Reading a nanobody interface one swap at a time

The target is an HTH luxR-type domain-containing protein from Eubacteriales, possibly just one domain of it: MSWIDKIRMKKSRLGQPNFYENNGAYQQRLSLLTTLEYKIFMFLREGFSTEECSQRLNMKRSDVKAHVNSIYSKLNVISSAELIVKYREDS

The starting binder is a 123-residue nanobody: QVQLQESGGGLVQAGSSLRLACAATGSDFVAARMGWYRQAPGKQRGMVAIISYAGRTKYADSVKGRFTISRDNAKNTVYLQMNSLKPEDTATYYCHAKISIKGSGYFSEEDYWGQGTQVTVSS

The site is largely helical, running from target L30 and S31 past Y38, K39, M42 and F43 to R45 and E46, with loop residues such as L33 and F48 nearby. All three of the nanobody's binding loops, CDR1 to CDR3, reach it. Residues are numbered sequentially along each chain, not by an antibody scheme.

All structures and effects on binding here come from a computer model, and none is measured. Each round is compared with the baseline, the best design so far, and swaps are carried forward only when they beat it.

Round 1. What does Y53M, in CDR2, do to the complex?

Prediction: The modelled interface deteriorates. Methionine reaches target K39, M42 and F43 just as tyrosine does, but the binder moves and its A54 loses a backbone hydrogen bond to target E46. A flexible chain probably fills this largely nonpolar patch less well than a flat ring.

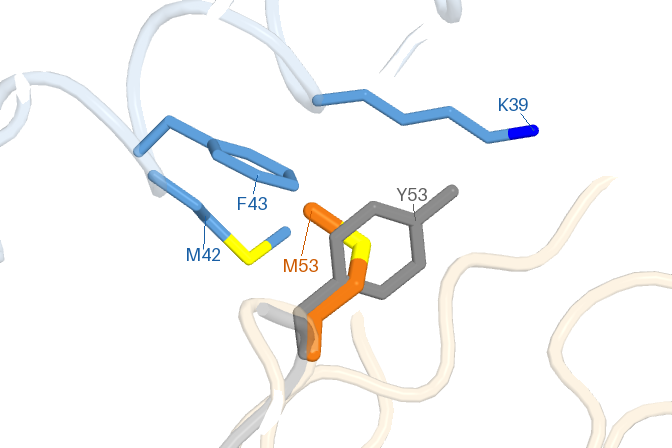
Y53M beside target K39, M42 and F43, with the old side chain gray, the new one orange and the target's residues blue. Only one of the repeated predictions is pictured each time, with dashes for its possible hydrogen bonds; some don't hold up in repeat predictions, and the text doesn't count them.

Round 2. How does A32M, in CDR1, fare?

Prediction: It is computed to be unfavorable. Alanine only grazes target M42, whereas methionine rests against it. The added contact does not explain the loss, though a long side chain may be hard to accommodate here.

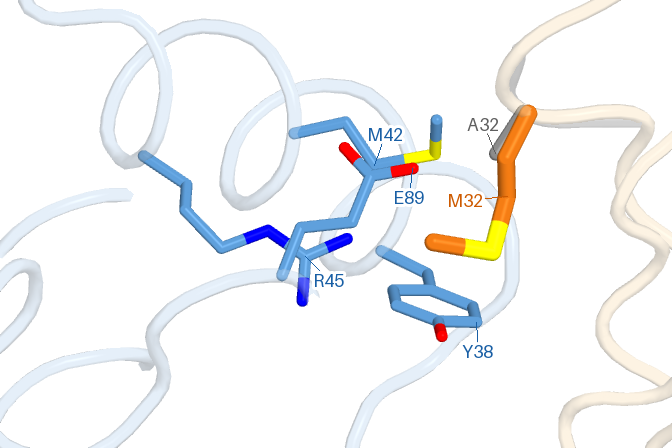
A32M with target Y38, M42, R45 and E89.

Round 3. What follows from E109F, in CDR3?

Prediction: Predicted binding is about the same. Glutamate makes a hydrogen bond to target Y38 and a salt bridge with target R45, while phenylalanine lies against target L30 and Y38. The binder repositions, losing the backbone bond from its A54 to target E46. Nonpolar packing may roughly repay the lost polar bonds.

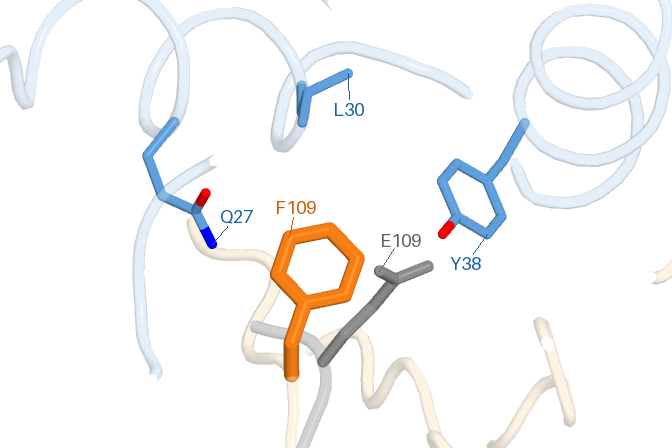
E109F with target Q27, L30 and Y38.

Round 4. What is the effect of Y53F, in CDR2?

Prediction: The modelled interface holds level. Phenylalanine keeps tyrosine's contacts with target K39, M42 and F43. Set beside the methionine result, this suggests that the ring matters and the hydroxyl adds little.

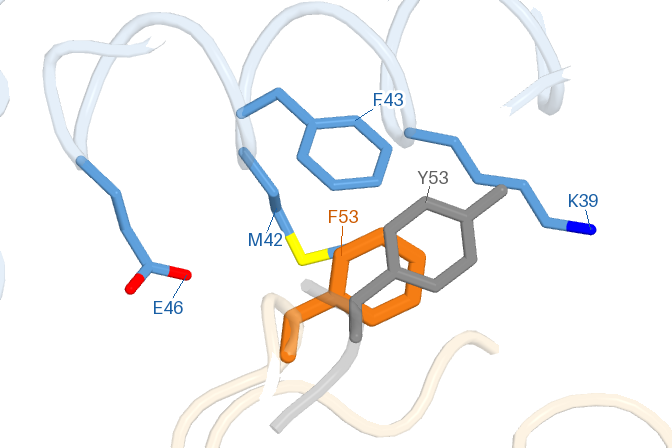
Y53F with target K39, M42, F43 and E46.

Round 5. How does the complex respond to S108N, in CDR3?

Prediction: Its computed stability hardly changes. Neither serine nor asparagine keeps up a contact with the target, so exchanging these small polar residues appears to offer little to gain or lose.

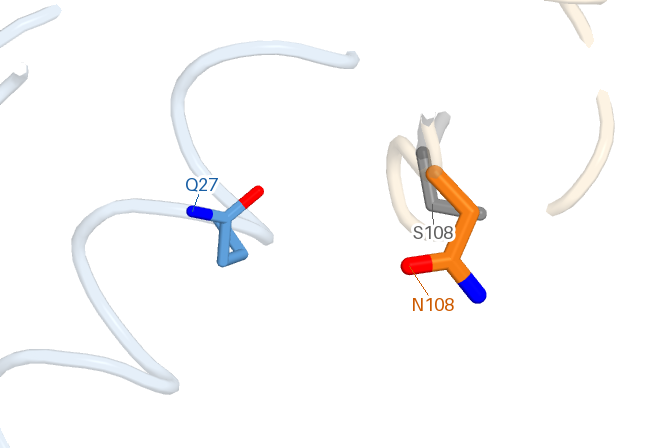
S108N with target Q27.

Round 6. What happens with Y53I, in CDR2?

Prediction: Predicted binding is far weaker. Tyrosine lies across target K39, M42 and F43, but with isoleucine the model cannot place the binder reliably, so the new contacts are unknown. Hydrophobicity alone seems insufficient, and a chain that branches near the backbone may be a poor substitute for a ring.

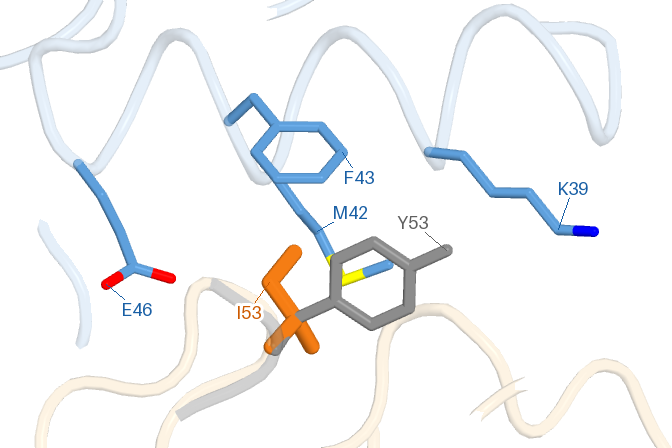
Y53I laid onto the earlier design's pose, with target K39, M42, F43 and E46.

Round 7. Where does S52D, in CDR2, leave the design?

Prediction: The swap is predicted to destabilize the complex. Serine hydrogen-bonds to target E46, whereas aspartate would set a negative charge beside that glutamate and normally cannot donate such a bond. Repulsion is plausible, but the variant's placement is too uncertain to confirm it.

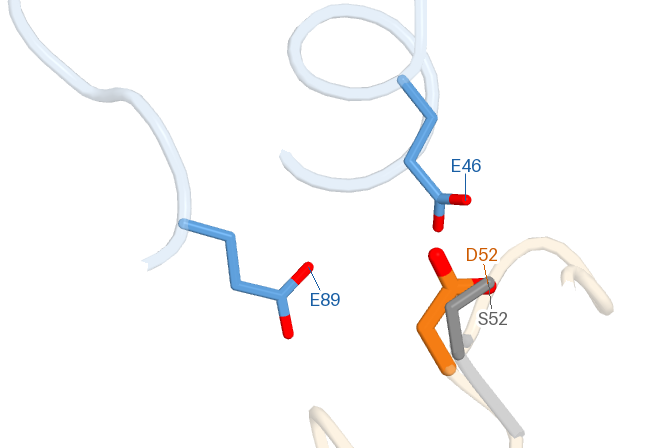
S52D laid onto the earlier design's pose, with target E46 and E89.

Round 8. What does Y106N, in CDR3, change?

Prediction: By the score, very little. Tyrosine only brushes target S31, and asparagine only brushes target Q27, so the ring seems to contribute little in this pose. Binder E109 comes near the like-charged target E89 without an evident cost.

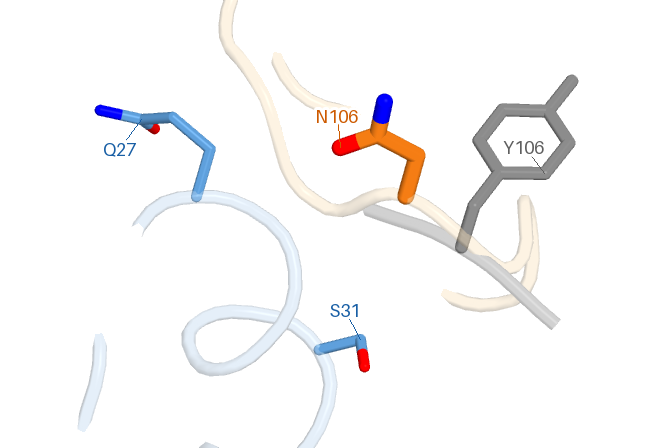
Y106N with target Q27 and S31.

Round 9. How does K102H, in CDR3, compare?

Prediction: The modelled interface improves. Lysine hydrogen-bonds to the backbone of target L33, while histidine settles against target Y38. The binder moves, and its A54 gives up the backbone bond to target E46. A compact ring may suit the aromatic Y38 better than a long charged chain does. K102H enters the baseline.

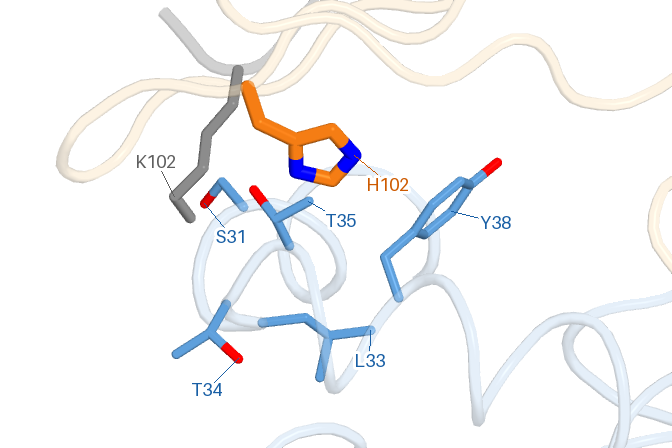
K102H with target S31, L33, T34, T35 and Y38.

Round 10. What comes of R33I + H102R, in CDR1 and CDR3?

Prediction: The pair is inferior by the score. Binder R33, by now only skimming target E89, D90 and S91, becomes an isoleucine that skims E89. Arginine at 102 keeps the contact with target Y38, adds packing against L33 and T34, and hydrogen-bonds to T35 and the L33 backbone. These richer contacts do not explain the decline. Losing a positive charge near acidic residues could matter, but neither swap can be blamed separately.

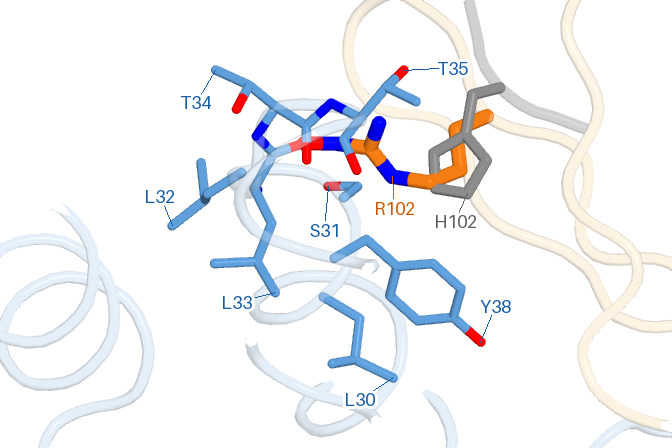
H102R with target L33, T34, T35 and Y38.

Round 11. What about V30P + Y53W, in CDR1 and CDR2?

Prediction: Predicted binding is stronger. Valine contacts target Y38, while proline also reaches K39 and M42. Tryptophan covers target K39, M42 and F43 as tyrosine does and adds a hydrogen bond to the K39 backbone. In the adjusted pose, binder A54 regains its bond to target E46, and binder V2 and F29 meet target W3.

Proline may stiffen its loop, and tryptophan offers a broader ring with an NH donor, but the credit belongs to the pair. Both swaps join the baseline.

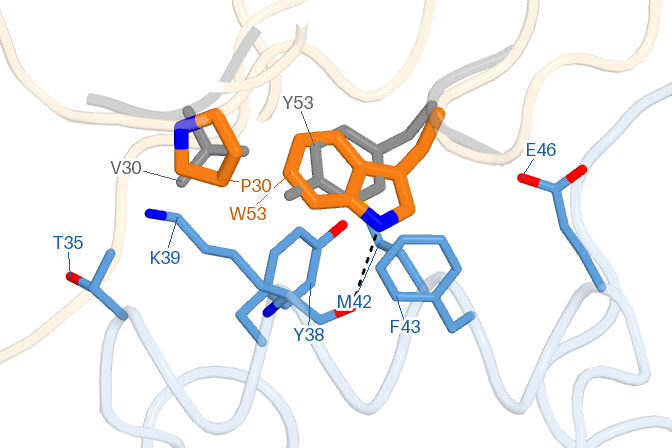
V30P + Y53W with target T35, Y38, K39, M42, F43 and E46.

Round 12. How does A54K, in CDR2, affect the design?

Prediction: It is computed to be highly unfavorable. Alanine nestles against target F43, E46 and F48, with its backbone bonded to target E46 and R56. With lysine, the model finds no dependable arrangement. A long positive side chain would probably crowd this spot and might repel target R56.

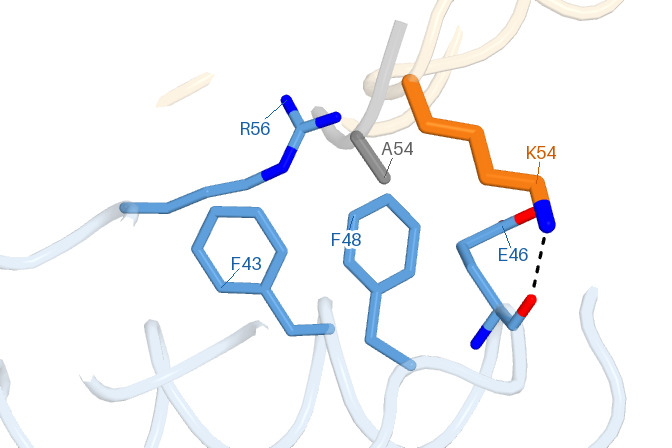
A54K with target F43, E46, F48 and R56.

Round 13. What is the result of S52G, in CDR2?

Prediction: The modelled interface deteriorates sharply. Glycine cannot make serine's hydrogen bond to target E46. The backbones of binder W53, G55 and R56 pick up bonds to that glutamate, but binder R56 loses its salt bridge with it. Target K39 also loses its contact with binder P30 and its backbone bond with binder W53. Together with S52D, this suggests that the serine hydroxyl helps hold the loop in register.

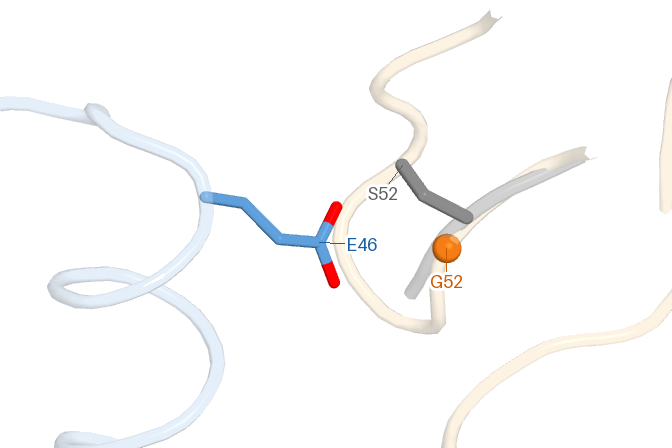
S52G with target E46.

Round 14. What does E109T, in CDR3, bring?

Prediction: The swap is computed to be about neutral. In this baseline, glutamate only grazes target Y38, and threonine only grazes target K11. Binder H102 exchanges a hydrogen bond to target T35 for one to the L33 backbone and a contact with T34. As with E109F, the design seems not to depend on this glutamate.

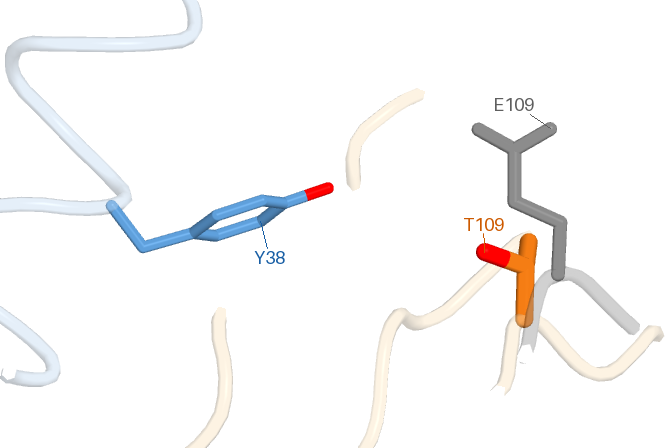
E109T with target Y38.

Round 15. How does Y106W, in CDR3, turn out?

Prediction: Predicted binding stays much the same. Tyrosine now rests against target I4, I7 and R8, and tryptophan against target W3 and I4. Binder W53 gains a backbone bond to target E46, while binder V2 and F29 leave target W3 and binder S100 loses its bond to target Y38. With asparagine also neutral earlier, position 106 appears tolerant.

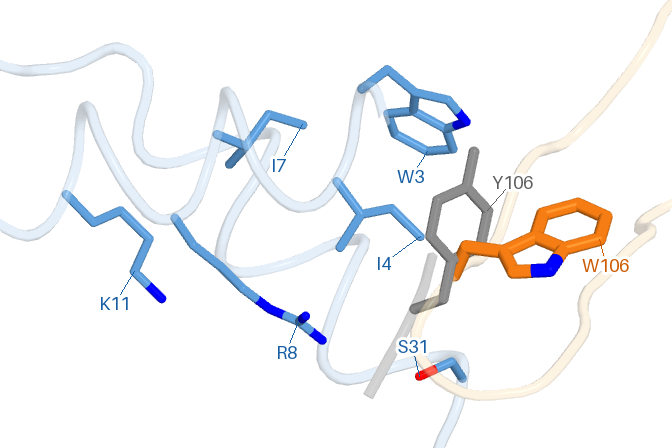
Y106W with target W3, I4, I7 and R8.

Round 16. What does the model make of G105R, in CDR3?

Prediction: The swap is predicted to stabilize the complex. Glycine brushes target S31 and arginine brushes Q28 and S31, so direct contacts explain little. Binder F29 moves from target W3 to T35 and Y38, and binder W53 gains a backbone bond to target E46. The contact of binder V2 with target W3 and the bond from binder S100 to target Y38 disappear.

Y106W shares most of these changes without a benefit, so F29's new position or a less flexible loop is the likelier explanation. G105R is carried forward.

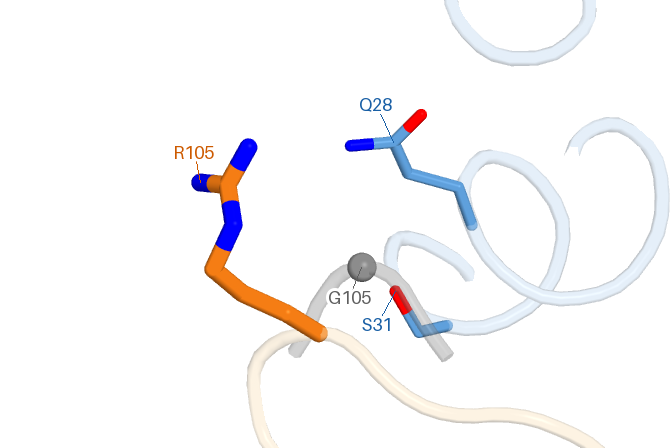
G105R with target Q28 and S31.

Round 17. What is the outcome of F107S, in CDR3?

Prediction: It is superior by the score. Phenylalanine contacts target Q27, L30, S31 and Y38. Serine keeps L30 and S31, and its backbone hydrogen-bonds to the backbone of Q27. Its neighbors also engage: binder H102 meets target S31, the backbone of binder R105 bonds to S31, and binder Y106 leans on target Q27. Removing bulk may let the whole loop sit closer to this helix. F107S becomes part of the baseline.

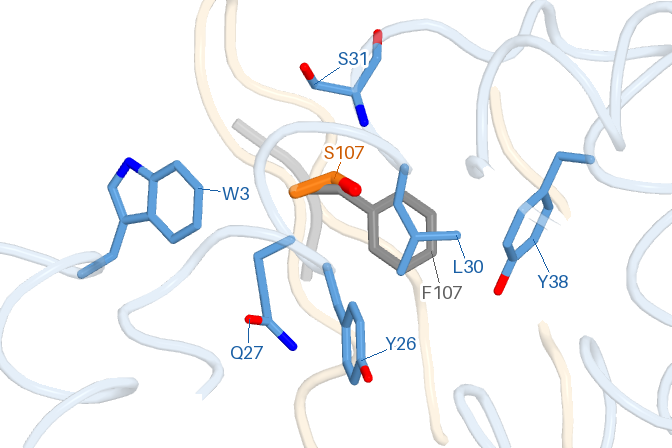
F107S with target Q27, L30, S31 and Y38.

Round 18. What do S107M + E110V, both in CDR3, do together?

Prediction: Predicted binding is weaker. Methionine retains serine's contacts and adds target Y38, while neither residue at 110 has a lasting target contact. Binder P30 reaches target M42 and binder S100 bonds to target Y38, but binder F29 leaves target T34 and binder R33 leaves target S91. The result fits a preference for a small residue at 107, although E110V could be responsible too.

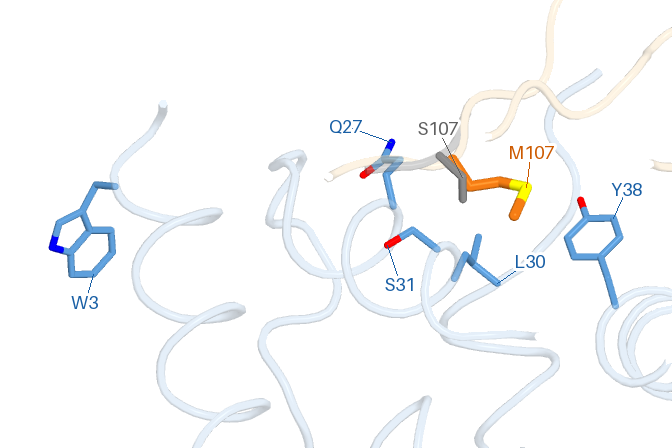
S107M with target Q27, L30, S31 and Y38.

Round 19. How does W53L, in CDR2, play out?

Prediction: The variant is far inferior by the score. Leucine touches target M42, F43 and E46, but loses tryptophan's packing against K39 and its hydrogen bonds to K39 and E46. As the binder moves, its F29 slides from target T34 toward K39 and M42, its A54 leaves target F43, and its R33 leaves target S91. Like methionine and isoleucine, leucine seems unable to replace an aromatic ring here.

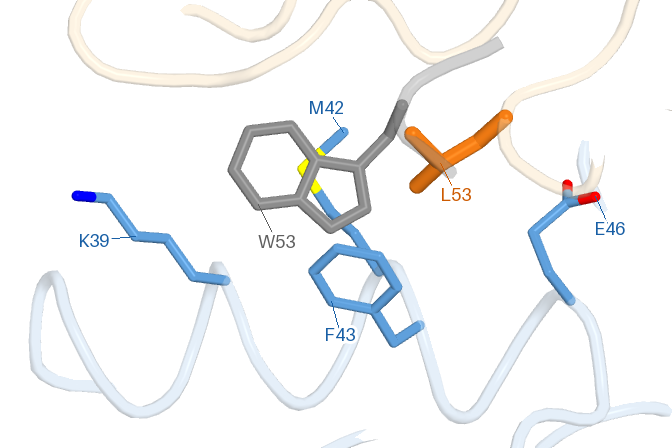
W53L with target K39, M42, F43 and E46.

The best design overall comes from round 17 and carries V30P + Y53W + K102H + G105R + F107S. Its interface is modelled with confidence, and its predicted binding is far stronger than that of the start.

Its sequence is: QVQLQESGGGLVQAGSSLRLACAATGSDFPAARMGWYRQAPGKQRGMVAIISWAGRTKYADSVKGRFTISRDNAKNTVYLQMNSLKPEDTATYYCHAKISIHGSRYSSEEDYWGQGTQVTVSS

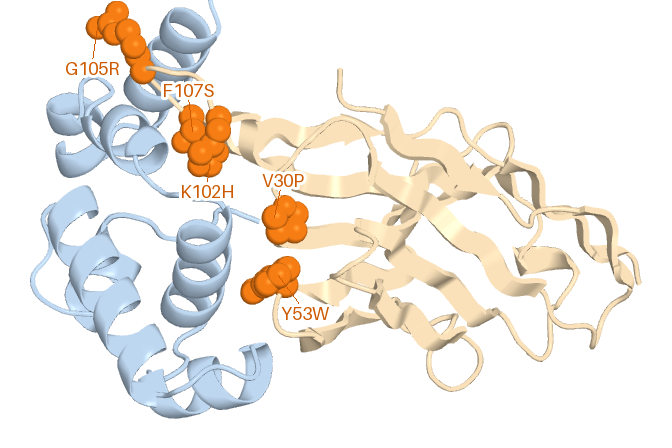
The whole final complex, with the target pale blue, the binder pale orange and the side chains that differ from the start as orange spheres.

For this target, the predictions favor a binder anchored by CDR2. Position 53 calls for an aromatic ring over target K39, M42 and F43, with tryptophan and P30 favored as a pair. Serine at 52 supplies a hydrogen bond to target E46, and the small A54 fits beside target F43 and F48. Binder R56 adds a salt bridge with E46, though it is never varied.

In CDR3, the predictions favor histidine at 102, arginine over glycine at 105 and a small serine at 107, a combination that lays the loop along target Q27 to S31. Positions 106, 108 and 109 tolerate the swaps tried. The changes to avoid, by these predictions, are aliphatic side chains at 53, aspartate or glycine at 52, lysine at 54 and methionine at 32.